# Shaping a nanobody against a GNAT acetyltransferase

A glycine sits just past the end of a helix, with no side chain to shield its backbone. It is the landmark of a site on our target, a GNAT family acetyltransferase from Jatrophihabitans, and the binder is a 118-residue nanobody. All structures and changes in binding here are computed predictions, unconfirmed by measurement.

Target sequence: MPGPGSAPSYAGSVRFVIEPRPYSDPDVVRLVAEVQQLYVEMYGGPDAAAVVDDEFSPPQGLMLVGLLEDVAVAMGGWRRLPDGSAEIKRMYVSVAAQRRGLGRLVLAEVERTAAAAGVEQLVLNTGPHQHAAIALYEAEGYRPYPAFGHYADHGDALFFAKPLGTGAVS

Starting nanobody: EVQLVESGGGLVQPGGSLRLSCAASDYTFSDYVFGWYRQAPGKGREFVAAIDVGGITYYADSVKGRFTISRDNSKNTVYLQMNSLRAEDTAVYYCAAKGPGQYGWTYWGQGTQVTVSS

The predicted pose of the binder on its target:
């Protein structure tokens, strides 16, 4: 496998690189604060995500950061669930970098790295007002899915899943 | 099901302080995000403050530096310390909660009146 992340991609004429970072990385901390503030504006408060430092570190998970001309503007991660699936968390593209297809590139790298780690299915939840995120997931082959794990039956979250094509892995 | 009960409202002079409490019952308090909203007469509900499960706090610009939200998981209680109160802080204050998979606020208290008047 290639060393640091995937081959460069481009958003227009600008280079975009996706690479792993620890969840404690200052860029991740900043991007998490940005998305939680967006949830305050959109929903009136942050989401109820509890995160332990090593949930997004190998072998339990991975956090990816997307850099546009060396500036971290996007992120996304996955963390294993007990049933052999993994949950996508912290998908975000900063407002200034939106509408350049960067979310799709980060999602593709989340899928690639999870599949390489033996994850059989990605699952996620998103808020009902995250229309761009919902459209992205549907376009990339995610389909509605029942609430999973500890998520309450009476929440407003929308749940999606996508099987990963890892059948050759045995 | 989470039940939320606010207390601590009342009449206070401009520049004064007041501490609101929100007691949560019959639930695992530590899994929830809590918030405070307020509603002045003739206005919509306005976000005031929130505190997440890890204790990180969020504030409306109009209250930053004057109000402090906190939580005590051992007492299943959320607090709003309000300092340097102004007439425009007059409102009914509501406690709210949401848990995993709840993006909008799911549980609301009855509200407690705060009146800032000389």
């Amino acid at each position: 496998m290639p060393g640091p992340g995937s081959a460069p991609s481009y958003a227009g004429s600008v280079r975009f690189v996706i690479e792993p970072r620890p969840y404690s990385d200052p860029d991740v901390v900043r991007l998490v604060a940005e998305v939680q503030q967006l949830y305050v504006e959109m929903y009136g408060g942050p989401d109820a995500a509890a995160v332990v430092d090593d949930e997004f570190s190998p072998p339990q998970g991975l956090m990816l950061v997307g850099l546009l001309e060396d500036v971290a503007v996007a992120m996304g991660g996955w963390r294993r669930l007990p049933d052999g699936s993994a949950e996508i968390k912290r998908m975000y593209v900063s407002v200034a970098a939106q509408r350049r297809g960067l979310g799709r590139l980060v999602l593709a790298e989340v899928e690639r790295t999870a599949a390489a780690a033996g994850v059989e299915q990605l699952v996620l939840n998103t808020g009902p007002h995250q229309h761009a995120a919902i459209a992205l997931y549907e376009a990339e082959g995610y389909r509605p899915y029942p609430a999973f794990g500890h998520y309450a039956d009476h929440g407003d979250a929308l749940f999606f899943a996508k099987p990963l094509g890892t059948g050759a892995v045995s | 099901e989470v039940q939320l009960v606010e207390s601590g409202g009342g009449l206070v002079q401009p520049g004064g302080s007041l501490r609101l409490s929100c007691a949560a019952s019959d639930y695992t308090f530590s899994d929830y995000v809590f918030g405070w909203y307020r509603q002045a007469p003739g206005k919509g509900r306005e976000f005031v403050a929130a505190i997440d499960v890890g204790g990180i706090t969020y504030y409306a610009d109009s209250v930053k530096g004057r109000f402090t939200i906190s939580r005590d998981n051992s007492k299943n209680t959320v607090y709003l310390q309000m300092n340097s109160l102004r007439a425009e802080d007059t409102a009914v204050y509501y406690c709210a909660a949401k848990g995993p998979g709840q993006y909008g606020w799911t549980y609301w208290g009855q509200g407690t009146q705060v009146t800032v008047s000389s």

Numbering runs sequentially along each chain and follows no antibody scheme. The landmark is target Gly44, which the binder's Tyr37, Phe47 and Trp105 touch at the start. Nearby, the binder's CDR3 loop reaches the target region around Asn125 and Asp156. Each trial alters the best design so far, called the working design, and is compared with it.

## 1. K98L

K98L brings a large predicted loss. In CDR3, binder Lys98 lies against target Gly45 and hydrogen-bonds to the backbone of Gly45 and Pro46. With leucine, no reliable pose emerges. Its side chain cannot donate hydrogen bonds, which suggests that this exposed backbone needs a polar partner.

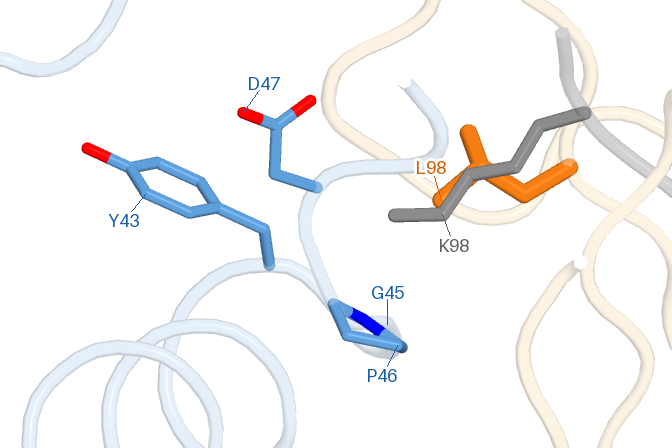
K98L beside target Tyr43, Gly45, Pro46 and Asp47, with the old side chain gray, the new one orange and target residues blue. Dashes in these pictures mark polar contacts in a single prediction; the discussion ignores those that don't recur across predictions.

## 2. P100D + G101L

With P100D + G101L, predicted affinity is higher. Binder Pro100 rests on target Tyr151, whereas Asp100 only grazes His154. Gly101 pairs backbone to backbone with target Asp156 and Ala157; Leu101 pairs with Gly155 instead and packs on His154. The pose shifts, bringing the binder's framework to target Glu41, so neither replacement can be credited alone. This becomes the working design.

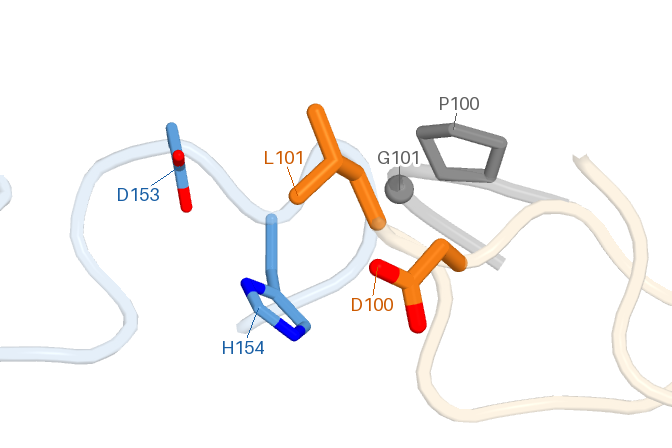
P100D + G101L near target Asp153 and His154, with the old binder laid onto the new pose.

## 3. D100S + G104T

D100S + G104T ranks worse. Binder Ser100 has no stable contact, while Thr104 keeps glycine's backbone hydrogen bond to target Asp156 and adds a side-chain bond. Elsewhere, binder Tyr37 and Trp105 lose hydrogen bonds, and binder Asp61 nears the like-charged target Glu41. These costs may outweigh the local addition.

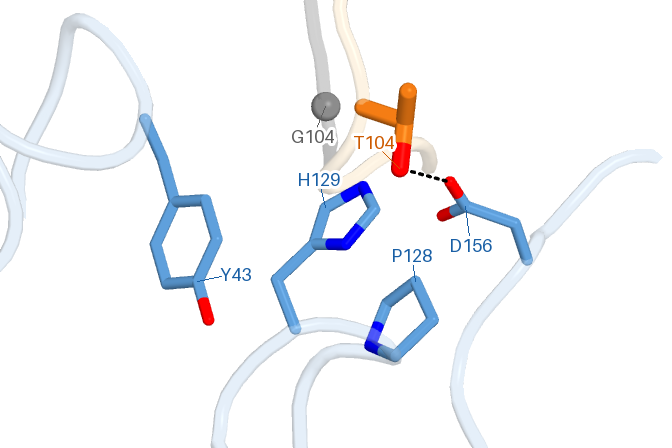
G104T among target Tyr43, Pro128, His129 and Asp156.

## 4. Y103F + G104Y

Y103F + G104Y leaves predicted affinity about level, and the working design stays. Binder Phe103 keeps tyrosine's packing on target Tyr43, Thr126, Gly127 and Pro128 but, lacking the hydroxyl, loses the hydrogen bond to Asn125. Tyr104 reaches target His129, which glycine does not. A loss and a gain may be cancelling.

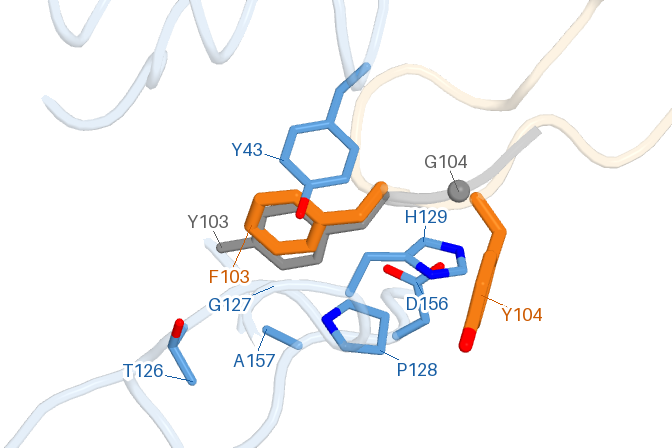
Y103F + G104Y with target Tyr43, Thr126 to His129, Asp156 and Ala157.

## 5. Y58L + G104A

For Y58L + G104A, the predicted loss is large, and the complex cannot be placed with confidence. In CDR2, binder Tyr58 normally covers target Val40, Gly45 and Pro46, while Gly104 bonds to Asp156 through its backbone. Leucine may be a poor substitute for a flat ring, though alanine's share is unknown.

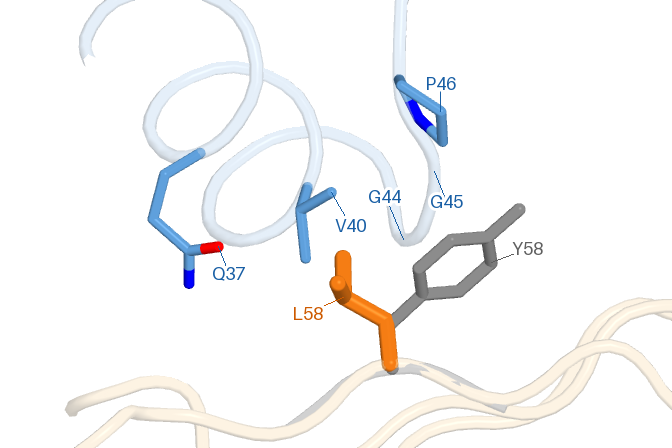
Y58L near target Val40, Gly44, Gly45 and Pro46, with the variant laid onto the earlier pose.

## 6. L101T + G104Y

L101T + G104Y gives a predicted gain and is carried forward. Binder residue 101 leaves target His154 and Gly155, resumes backbone pairing with Asp156 and Ala157, and packs on Phe159. Tyr104 keeps the backbone bond to Asp156 and adds packing on Tyr43, Pro128 and His129.

The pose shifts, releasing target Glu41 and bringing binder Tyr32 onto Tyr151 and Val33 onto Pro46 and Ala48. Unlike trial 4, this trial adds the ring while retaining binder Tyr103, which may help explain the difference.

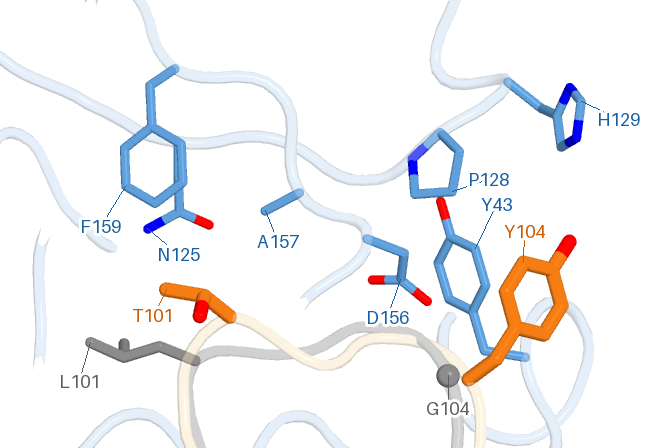
L101T + G104Y with target Tyr43, Pro128, His129, Asp156, Ala157 and Phe159, the old binder laid onto the new pose.

## 7. Y103W + Y104V

Predicted affinity is lower for Y103W + Y104V. Binder Trp103 preserves most of tyrosine's contacts, including a hydrogen bond to target Asn125, but trades Pro128 for Asp47. Val104 keeps only the backbone bond to Asp156, apparently too short to reach Tyr43, Pro128 and His129. Binder Asp100 also approaches target Asp47, a possible source of repulsion.

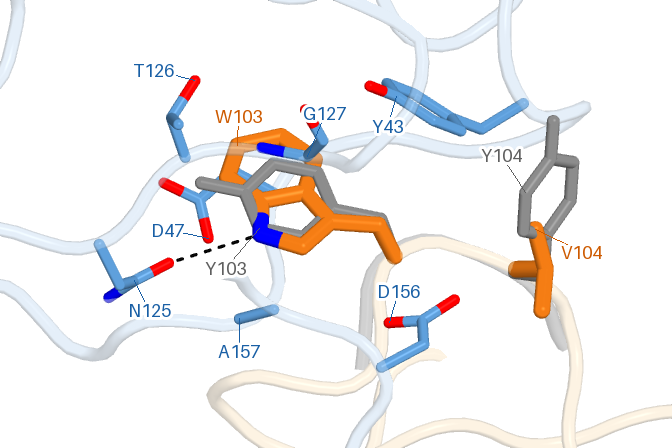
Y103W + Y104V with target Tyr43, Asp47, Asn125 and Asp156.

## 8. G99S + Y104F

G99S + Y104F ranks far worse. Binder Gly99 brushes target Ala48 and Tyr151, while serine makes no lasting contact. Phe104 still touches target Pro128 and His129 but leaves Tyr43. The pose shifts, and binder Tyr32 and Val33 lose their packing. Glycine may permit a loop shape that serine disfavors, but its role is not isolated.

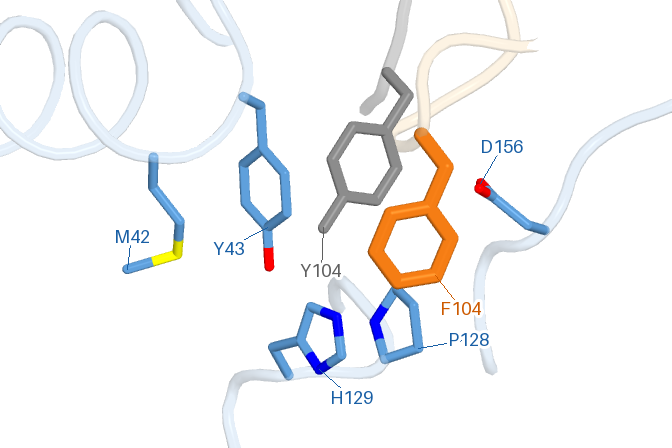
Y104F with target Met42, Tyr43, Pro128, His129 and Asp156.

## 9. Y103R + Y104F

A large predicted loss follows Y103R + Y104F. Of tyrosine's broad contacts, binder Arg103 retains only target Tyr43 and the backbone bond to Asp156. Phe104 again leaves Tyr43, and the pose shifts toward Glu41. A flexible, charged chain probably fills the pocket around residue 103 poorly, although Phe104 may contribute to the loss.

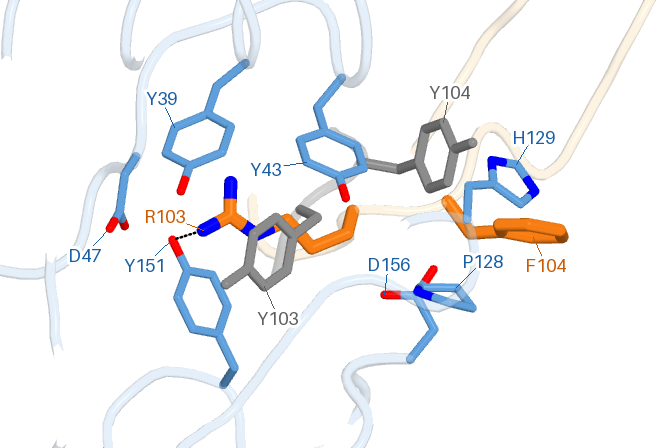
Y103R + Y104F with target Tyr39, Tyr43, Pro128, His129 and Asp156.

## 10. W105Y

W105Y ranks better and joins the working design. At binder position 105, both rings pack on target Gly44 and Gly45 and hydrogen-bond to the Gly44 backbone. Elsewhere, binder Asp100 gains target Ala49, and Tyr58 loses Gln36. The gain belongs to this single replacement, but the contacts do not clearly explain it.

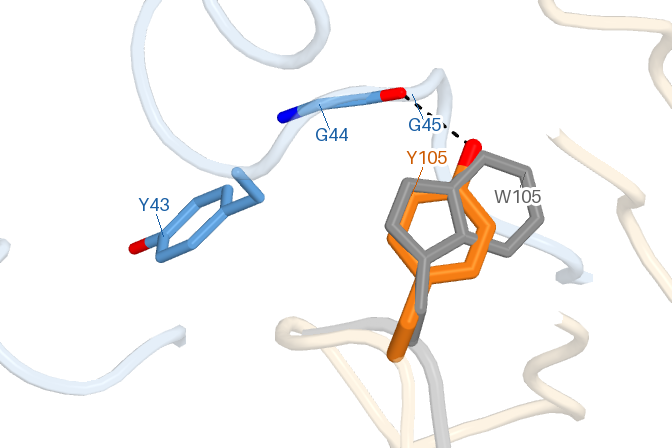
W105Y beside target Tyr43, Gly44 and Gly45.

## 11. Y58K + Y103F

With Y58K + Y103F, predicted affinity is much lower, and no dependable pose is found. The pair removes binder Tyr58's ring from target Val40 and Pro46, and the hydroxyl that Tyr103 offers Asn125. Since Phe103 is tolerated in trial 4, lysine on a nonpolar patch is the likelier cause.

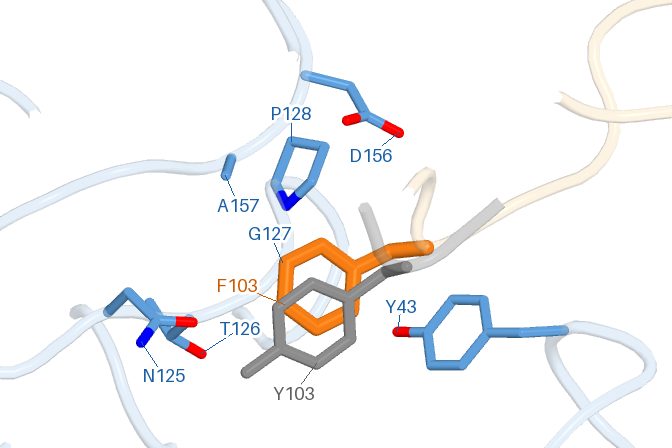
Y103F with target Tyr43, Asn125 to Pro128, Asp156 and Ala157.

## 12. T101L + T106A

T101L + T106A ranks about the same and is not kept. Binder Leu101 maintains threonine's backbone pairing and Phe159 contact, adding packing on target Asn125 and Ala157. Ala106 gives up a faint touch on His154, and binder Gln102 and Tyr105 lose some packing. Position 101 seems to accept either side chain.

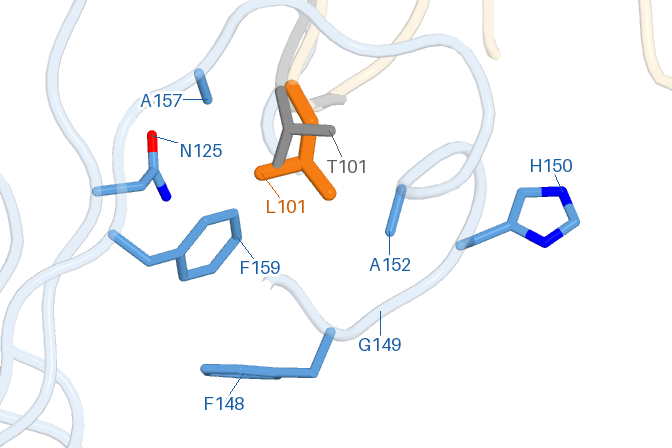
T101L with target Asn125, Phe148, Ala157 and Phe159.

## 13. G99H + Y103M

The predicted loss from G99H + Y103M is large. Binder His99 packs on target His154, leaving glycine's light contacts with Ala48 and Tyr151. Met103 reaches Tyr151 but loses Tyr39, Tyr43, Pro128 and the Asn125 hydrogen bond. The pose shifts, detaching binder Tyr32 and Val33. Added bulk at 99 and a missing ring at 103 are both plausible causes.

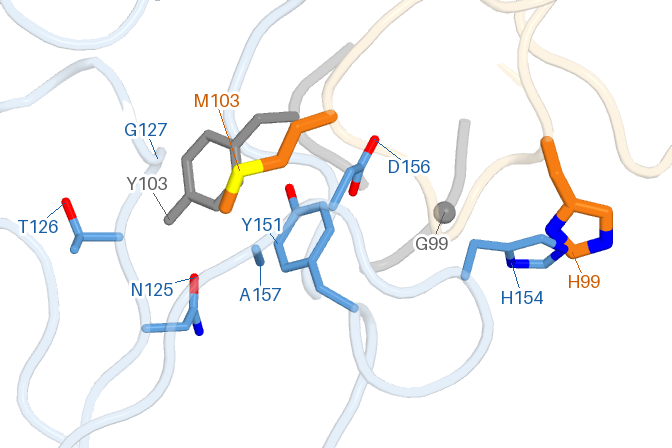
G99H + Y103M with target Asn125, Thr126, Gly127, Tyr151, His154 and Ala157.

## 14. V53L + Y104G

V53L + Y104G ranks far worse, with no trustworthy pose. In the working design, binder Val53 touches target Ala48, while Tyr104 packs on Tyr43, Pro128 and His129 and now also hydrogen-bonds to His129. Glycine forfeits those side-chain contacts. Yet earlier designs dock with Gly104, so crowding by Leu53 may matter too.

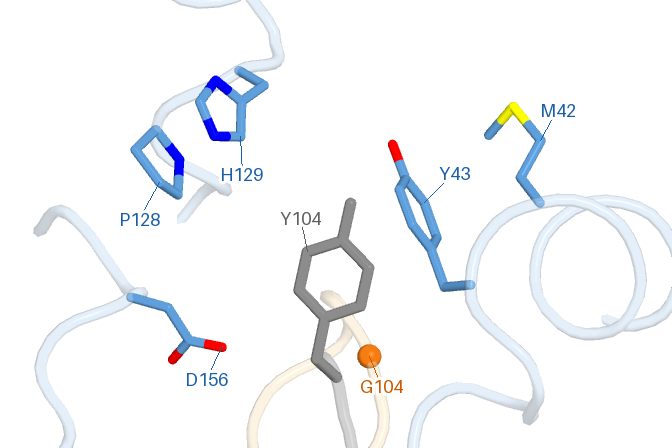
Y104G with target Tyr43, Pro128, His129 and Asp156.

## 15. Y58G

Y58G alone makes predicted affinity much lower. Binder Gly58 cannot replace tyrosine's packing on target Val40 and Pro46, and binder Val53 and Lys98 lose packing as well. New hydrogen bonds from CDR3 to the backbone of target His150 and Tyr151 do not compensate. Together with trials 5 and 11, this suggests that the ring anchors this side of the interface.

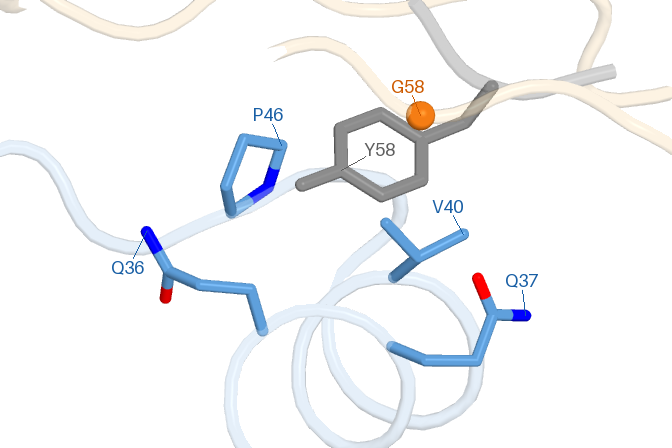
Y58G near target Gln36, Gln37, Val40 and Pro46.

## 16. D100R + T101G

D100R + T101G yields a predicted loss. Binder Arg100 packs on target His150 and Tyr151 in place of aspartate's contact with Ala49. Gly101 keeps the backbone pairing but loses Phe159. Binder Tyr32 and Gln102 both leave Tyr151, perhaps displaced by arginine, though either replacement could be responsible.

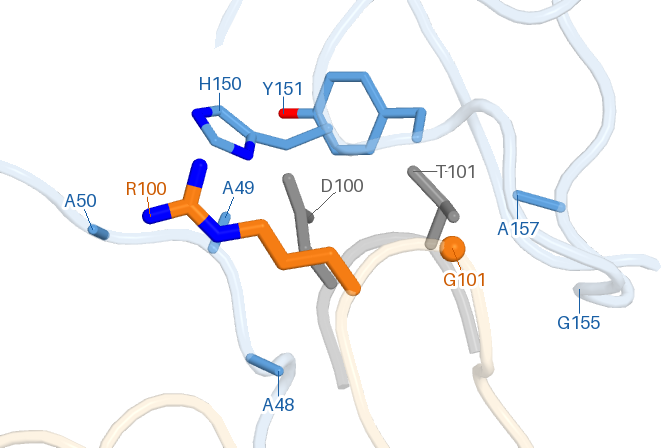
D100R + T101G with target Ala49, His150, Tyr151 and Ala157.

## What the target wants

The best design is the working design from trial 10, carrying P100D + G101T + G104Y + W105Y. It ranks far better than the start, and its interface is predicted with confidence.

Final nanobody: EVQLVESGGGLVQPGGSLRLSCAASDYTFSDYVFGWYRQAPGKGREFVAAIDVGGITYYADSVKGRFTISRDNSKNTVYLQMNSLRAEDTAVYYCAAKGDTQYYYTYWGQGTQVTVSS

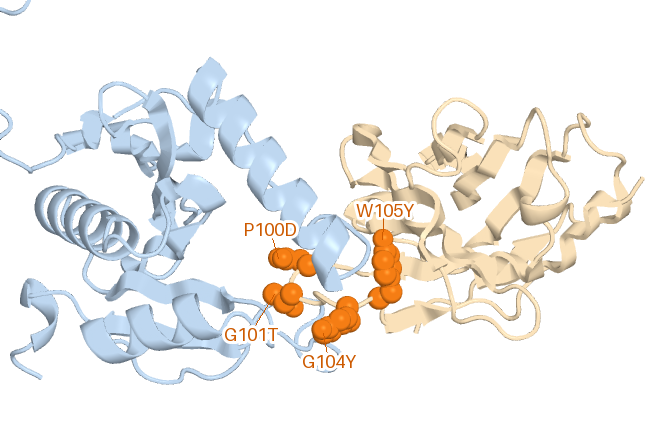
The final complex, with the target pale blue, the binder pale orange and side chains that differ from the start as orange spheres.

Around the target's helix end, the predictions favor flat rings and hydrogen-bond donors. Binder Tyr58 covers Val40 and Pro46, Lys98 bonds to the backbone of Gly45 and Pro46, and Tyr105, preferred over tryptophan, meets Gly44. Single replacements support each of these choices.

Evidence for the rest of CDR3 comes from paired replacements and is less certain. It favors an aromatic residue at binder position 103, with tyrosine also reaching target Asn125, and tyrosine at 104 against Tyr43, Pro128 and His129. Threonine or leucine at 101 touches target Phe159 while the backbone pairs with Asp156 and Ala157. Aspartate at 100 is retained, though its own contribution is unclear.

The predictions disfavor removing the ring at binder position 58, a nonpolar side chain such as leucine at 98, flexible chains at 103 and, more tentatively, enlarging Gly99. They also caution against chasing a new contact at the expense of established packing on target Pro46, Ala48 and Tyr151.